Substitutions in an antibody Fv against an Enterobacterales antitermination protein

A tryptophan on one helix marks this site on the target, an antitermination protein from Enterobacterales. Nearby, three consecutive aspartates lead into a helix bearing both hydrophobic and charged side chains. The binder is an antibody Fv. Nothing here is measured: all structures and effects on binding are computed predictions.

Target: MHDMYEVLDRWGAWAAADNSGVDWQPIAAGFKGLLPHGKKIRLQCDDDEGIMIDGCVARLYKYKPDEYELIIAHFVIGISLRSIAKRRRCSDGTIRKQLQTALGFINGVMYMLK

Starting Fv: VH: QVQLQESGPGLVKPSETLSLTCTVSGFSVDLSSWHWVRQAPGKGLEWLGVILPTRRTSYNTPFTSRLTISVDTSKNQFSLKLSSVTAADTAVYYCARLDYDFNMHWGQGTLVTVSS VL: EIVLTQSPDFQSVTPKEKVTITCRASQSVGNRLHWYQQKPDQSPKLLIKHATELLSGIPSRFSGSGSGTDFTLTINSLEAEDAATYYCQQRYRWPYTFGQGTKLEIK

Numbering is sequential along each chain, not by an antibody scheme. Binder residues are labelled VH or VL, and unlabelled residues belong to the target. Each candidate is made from and compared with the reference, the best design so far, initially the starting Fv.

1. The candidate is VH Phe27Trp/Pro53Lys. VH Phe27 in CDR-H1 grazes Arg59, and VH Pro53 in CDR-H2 rests against Gly55. Predicted binding is weaker, and no reliable bound arrangement emerges. A long lysine may fit poorly where a compact proline meets the helix, but neither substitution is isolated.

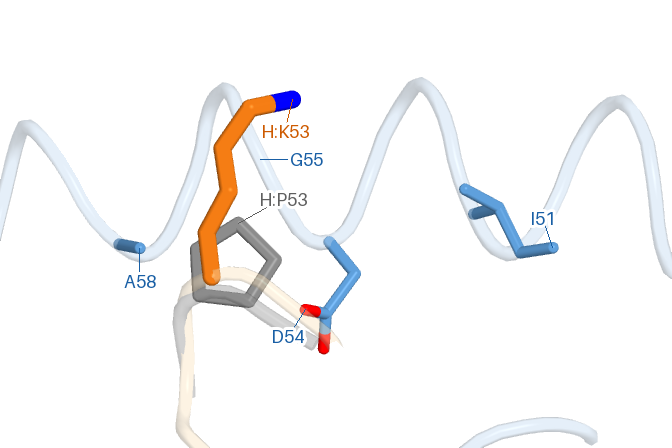
VH Pro53Lys near target Asp54 and Gly55, with the old side chain gray, the new one orange and target residues blue. Dashes in these pictures mark polar contacts in a single prediction; a bond that most other predictions lack is treated as absent in the text.

2. VH Thr57Ala trims a CDR-H2 residue whose backbone hydrogen-bonds to Ser20. Predicted binding is essentially unchanged, and the reference stays. Alanine only brushes Asp18 and Ser20, suggesting that neither the threonine side chain nor that hydrogen bond contributes much.

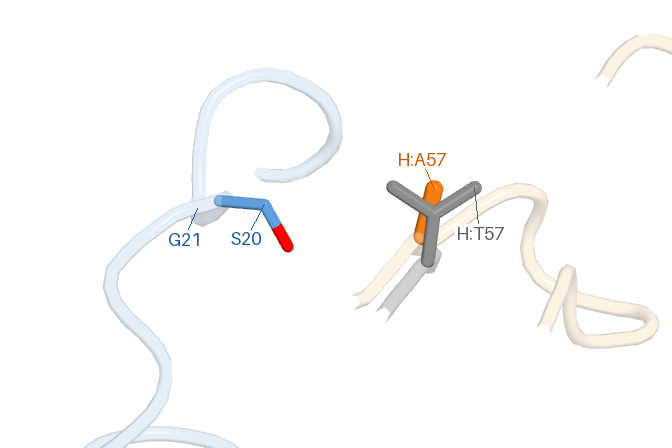
VH Thr57Ala beside target Ser20 and Gly21.

3. VH Leu31Gly removes a CDR-H1 side chain that lies against Arg59. The modelled interface holds about level, and the substitution is not kept. Glycine hardly reaches Arg59, while VL Arg93 gains a hydrogen bond to Gln44. Leucine seems to offer little beside this charged residue.

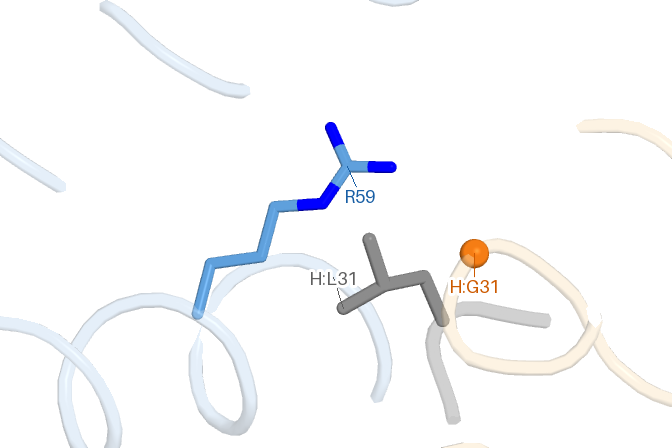
VH Leu31Gly beside target Arg59.

4. VH Leu31Asp/VL Arg32Lys changes the same leucine, next to Arg59, and a CDR-L1 arginine that lies against Asp46 in a salt bridge. Predicted binding is stronger, and this becomes the reference. VH Asp31 adds a salt bridge to Arg59, and VL Lys32 pairs with both Asp46 and Asp48, although VL Arg91 loses packing and a backbone hydrogen bond with Asp48. Better charge matching is the likely reason, with each substitution's share unknown.

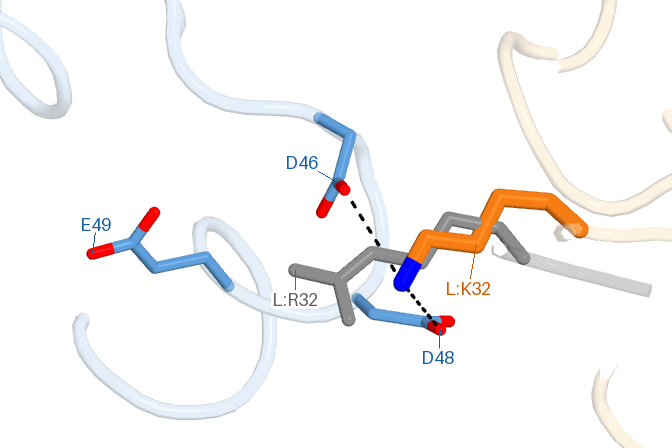
VL Arg32Lys with target Asp46, Asp48 and Glu49.

5. Next is VH Ser33Thr/VL Trp94Ile. VH Ser33 in CDR-H1 skims Ile51. VL Trp94 in CDR-L3 sits against Trp14, Asp47 and Ile51, with a backbone hydrogen bond to Asp47. The pair is predicted to impair binding. Both new side chains contact Ile51, but the VL contact with Trp14 goes, the Fv shifts, and VH Thr54 loses its backbone hydrogen bond to Asp54. The large indole ring may help seat the Fv.

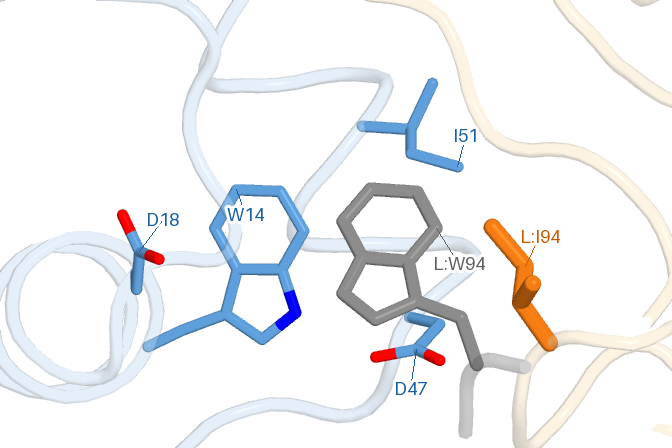
VL Trp94Ile with target Trp14, Asp47 and Ile51.

6. VH Ser33Thr/VH Ser58Thr/VL Trp94Ile repeats that pair and also changes a CDR-H2 serine lightly touching Asp18 and Ser20. The candidate is predicted to bind worse. VH Thr58 finds no lasting partner, VL Ile94 again misses Trp14, and VH Thr54 loses its hydrogen bonding to Asp54. The added threonine apparently does not compensate.

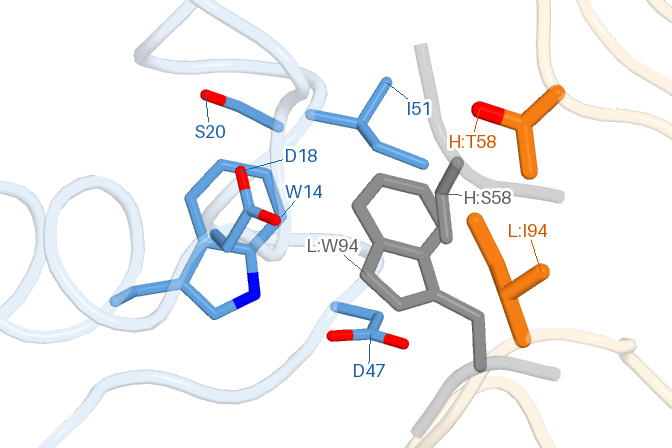
VL Trp94Ile and VH Ser58Thr with target Trp14, Asp18, Ser20 and Asp47.

7. VH Ser33Tyr/VH Thr57Arg/VL Tyr92Glu alters the serine near Ile51, the threonine bonded to Ser20, and a CDR-L3 tyrosine that rests on Asp46 and shares a backbone hydrogen bond with Asp47. Predicted binding is much weaker. The Fv cannot be placed reliably, so contacts offer no explanation. Crowding by the new tyrosine and repulsion between glutamate and the aspartates are both possible.

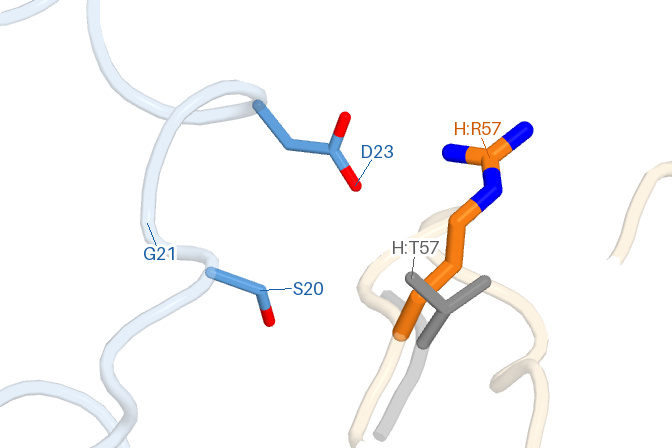
VH Thr57Arg near target Ser20, Gly21 and Asp23.

8. The candidate carries VH Phe102Ile/VL Arg93Lys/VL Trp94Tyr. VH Phe102 in CDR-H3 covers Asp48 and Met52, VL Arg93 bonds to Asp47 and the Cys45 backbone, and VL Trp94 spans Trp14, Asp47 and Ile51. The modelled interface deteriorates. Isoleucine misses Met52, and lysine loses the Asp47 salt bridge. Tyrosine keeps Trp14 and makes a backbone hydrogen bond to Asn19, but gives up Ile51 and the bond to Asp47. Any of these losses could contribute.

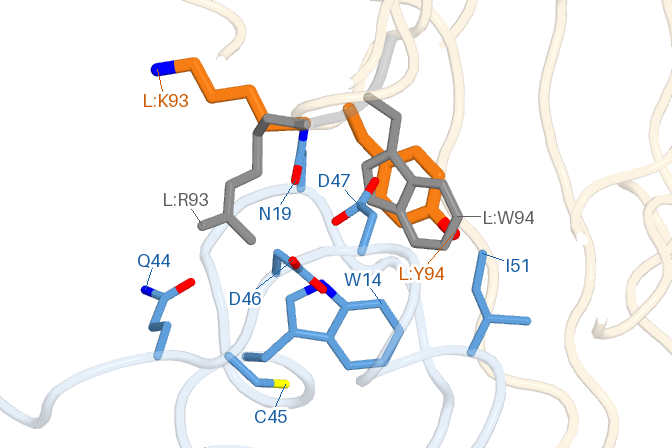
VL Arg93Lys/Trp94Tyr with target Trp14, Asn19, Cys45 and Asp47.

9. VL Trp94Ile alone replaces the ring lying against Trp14, Asp47 and Ile51. It is predicted to impair binding. Isoleucine holds Asp47 but reaches neither hydrophobic partner, and VH Thr54 again loses its backbone bond to Asp54. This substitution is enough to do harm, probably because a small branched side chain cannot cover the indole's surface.

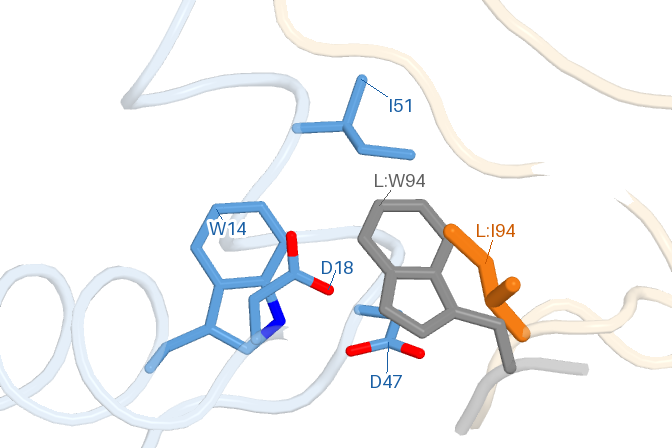
VL Trp94Ile with target Trp14, Asp18, Asp47 and Ile51.

10. VH Asp31Leu/VL Trp94Leu replaces the aspartate paired with Arg59 and the tryptophan contacting Trp14, Asp47 and Ile51. Predicted binding is weaker. VH Leu31 touches Arg59 without a salt bridge, and VL Leu94 keeps Asp47 and Ile51 but not Trp14. The lost charge pair and lost aromatic packing are both plausible causes.

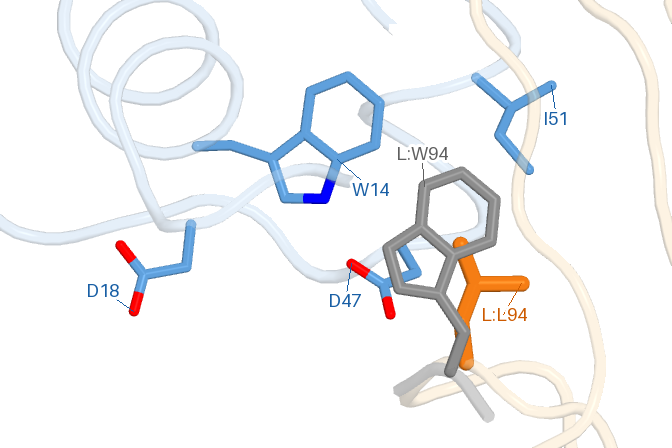
VL Trp94Leu with target Trp14, Asp47 and Ile51.

11. VH Ser33Thr alone adds a methyl group to the serine that skims Ile51. The modelled interface improves, and the candidate becomes the reference. Threonine also only skims Ile51, so the contacts do not explain the gain. The result suggests that accompanying changes masked its benefit in candidates 5 and 6.

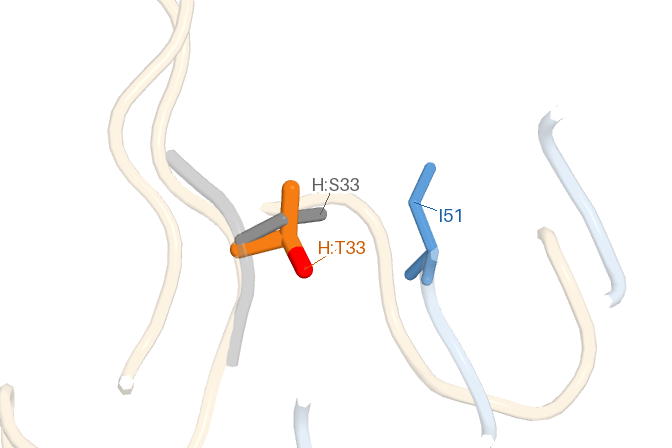
VH Ser33Thr beside target Ile51.

12. VH Tyr100Met/VL Trp94Arg replaces two aromatics. VH Tyr100 in CDR-H3 lies across Ile51, Met52, Gly55 and Leu113, while VL Trp94 in this reference contacts Trp14 and Asp47. The candidate is predicted to bind worse. Methionine retains only Met52 and Leu113. Arginine forms salt bridges with Asp18 and Asp47 but leaves Trp14, and VH Asp31 loses its bridge to Arg59. The new charge pairs seem unable to repay these losses.

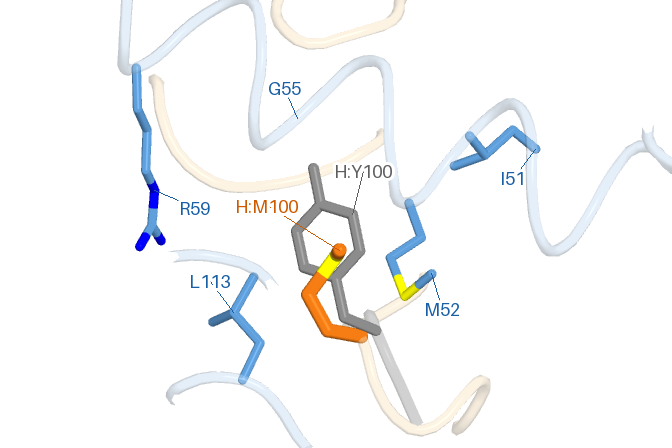
VH Tyr100Met with target Ile51, Met52, Gly55 and Leu113.

13. VH Arg55Gly/Arg56Met/Thr57Ile rewrites a stretch of CDR-H2. VH Arg56 lies against Trp14 and Ala15 and hydrogen-bonds to the Trp14 backbone, while VH Arg55 and VH Thr57 just reach Asp23 and Ser20, respectively. The set is predicted to improve binding and is carried into the reference. Methionine nestles among Trp14, Ala15, Val22 and Trp24, its two neighbours make only light contact, and VH Asp31 gains a backbone hydrogen bond to Arg59. Fuller coverage of this hydrophobic patch is a likely reason, though no substitution is isolated.

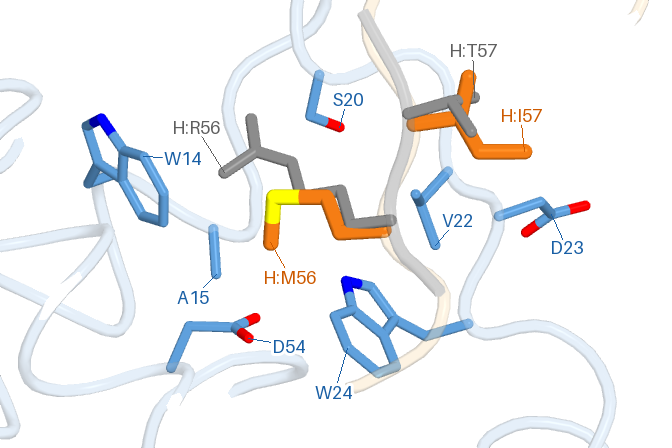
VH Arg56Met/Thr57Ile with target Trp14, Ala15, Ser20, Val22 and Trp24.

14. In VH Gly55Ile/VH Tyr100Glu/VL Arg93Asp, the old glycine grazes Val22, the tyrosine covers Ile51, Met52, Gly55 and Leu113, and the arginine now only brushes Gln44, Cys45 and Asp47. Predicted binding is far weaker, with no dependable bound structure. Glutamate on a hydrophobic surface and aspartate beside an acidic cluster are both suspect, and the loop may also resist losing its glycine.

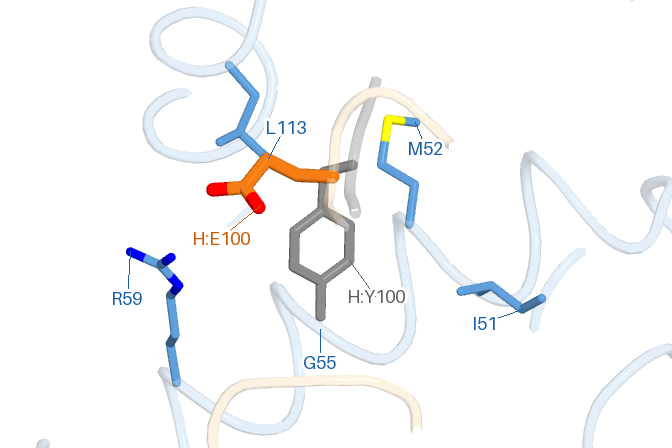
VH Tyr100Glu with target Ile51, Met52, Arg59 and Leu113.

15. VH Thr54Arg changes a CDR-H2 threonine that fits against Asp54, Val57 and Ala58 and hydrogen-bonds to Asp54 through backbone and side chain. The modelled interface deteriorates sharply. Arginine reaches Tyr68 and forms salt bridges with Asp23 and Asp54, but the original hydrogen bonds and Val57 contact vanish, and VH Asp31 loosens from Arg59. A compact hydroxyl side chain appears to suit this spot better than a long one, even of complementary charge.

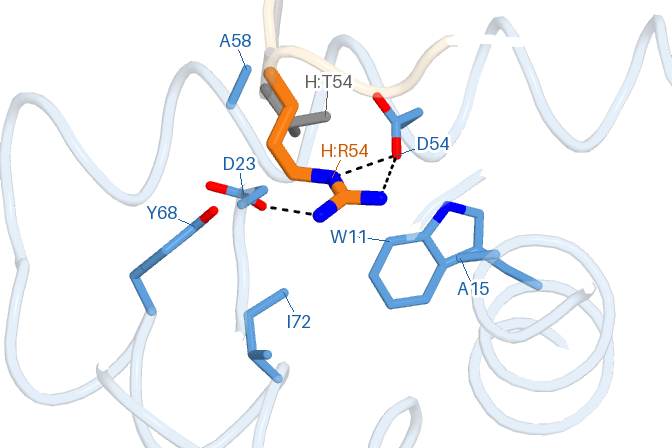
VH Thr54Arg with target Asp23, Asp54, Ala58 and Tyr68.

16. VH Asp31Tyr/Thr54Tyr replaces the aspartate, now paired with Arg59 and Lys62, and the threonine bonded to Asp54. The candidate is predicted to bind much worse. VH Tyr31 merely leans on Arg59 and VH Tyr54 on Ala58, while VL Lys32 loses its bridge to Asp48. Bulky rings probably cannot replace the closely matched polar contacts.

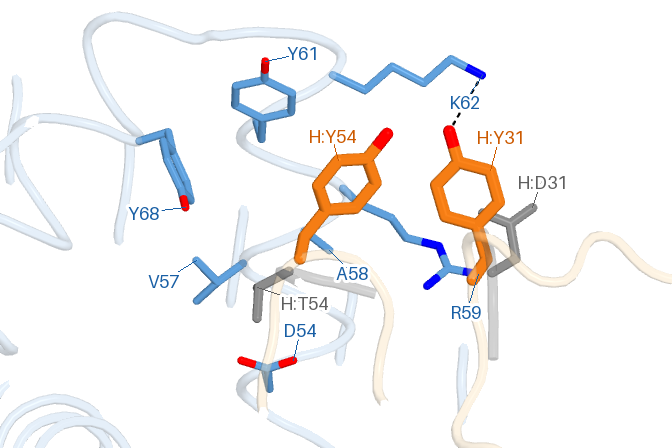
VH Asp31Tyr/Thr54Tyr with target Asp54, Ala58, Arg59 and Lys62.

17. VH Ile57Arg/VL Tyr92Glu changes an isoleucine skirting Ser20, Gly21 and Val22, and the tyrosine contacting Asp46 and the Asp47 backbone. Predicted binding is weaker. Arginine settles against Gly21, while glutamate loses the tyrosine's contacts and brings negative charge close to Asp46. Repulsion is the likelier cause, although the arginine cannot be excluded.

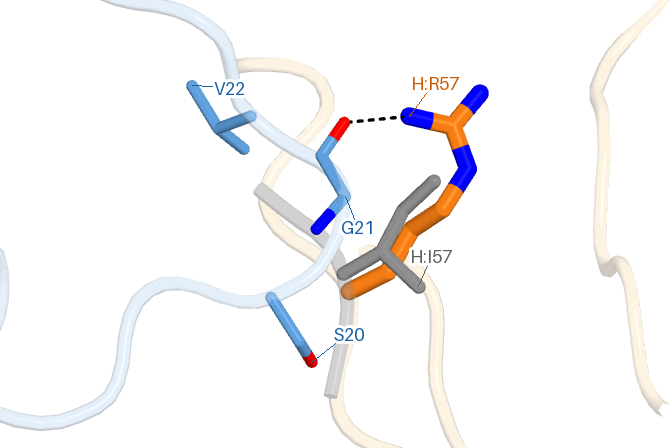
VH Ile57Arg with target Ser20, Gly21 and Val22.

18. VH Met56Val shortens the side chain lying among Trp14, Ala15, Val22 and Trp24. The substitution is predicted to impair binding. Valine keeps the other partners but loses Ala15, and VH Leu52 picks up contact with Trp14. Hydrophobicity alone seems insufficient, and methionine's length and flexibility probably matter too.

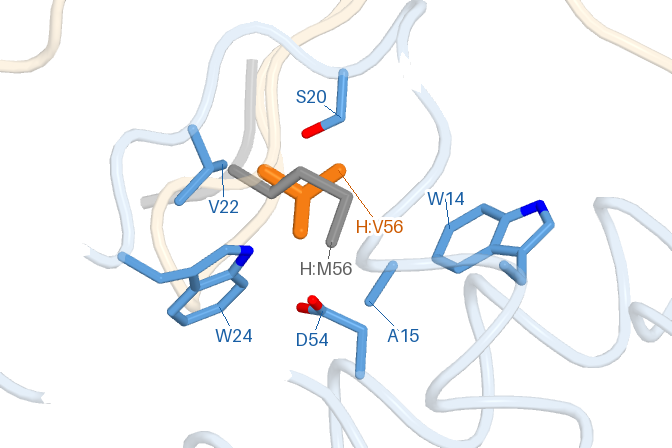
VH Met56Val with target Trp14, Ala15, Val22 and Trp24.

The best design is candidate 13, which is predicted to bind far better than the start and has a confidently modelled interface. It carries VH Leu31Asp/Ser33Thr/Arg55Gly/Arg56Met/Thr57Ile and VL Arg32Lys.

Final Fv: VH: QVQLQESGPGLVKPSETLSLTCTVSGFSVDDSTWHWVRQAPGKGLEWLGVILPTGMISYNTPFTSRLTISVDTSKNQFSLKLSSVTAADTAVYYCARLDYDFNMHWGQGTLVTVSS VL: EIVLTQSPDFQSVTPKEKVTITCRASQSVGNKLHWYQQKPDQSPKLLIKHATELLSGIPSRFSGSGSGTDFTLTINSLEAEDAATYYCQQRYRWPYTFGQGTKLEIK

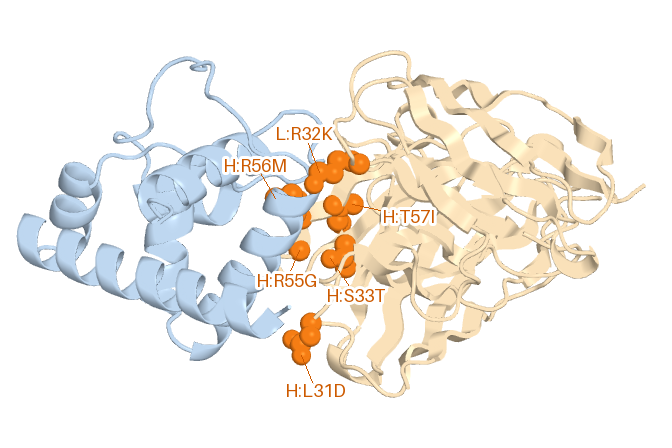
The final complex, with the target pale blue, the binder pale orange and side chains that differ from the start as orange spheres.

Against this target, the predictions favor matched charges around a hydrophobic centre. Acidic VH Asp30 and VH Asp31 face the basic patch of Arg59 and Lys62. VL Lys32 meets Asp46 and Asp48, and VL His50 also hydrogen-bonds to Asp48. In the centre they favor broad aromatics: VL Trp94 over Trp14, Asp47 and Ile51, VH Tyr100 over Ile51, Met52 and Leu113, and VH Phe102 over Asp48 and Met52. Of these, only the tryptophan is tested by a lone substitution.

In CDR-H2 they favor a small hydrogen-bonding residue, VH Thr54, against Asp54, and a long, flexible hydrophobe, VH Met56, in the patch formed by Trp14, Ala15, Val22 and Trp24. Threonine is preferred to serine at VH position 33, for no evident contact reason. The predictions disfavor bulk at VH position 54 and smaller side chains at VH position 56 or VL position 94. Less directly, they also argue against charge at VH position 100 and against acidic residues in CDR-L3 beside the target's aspartates.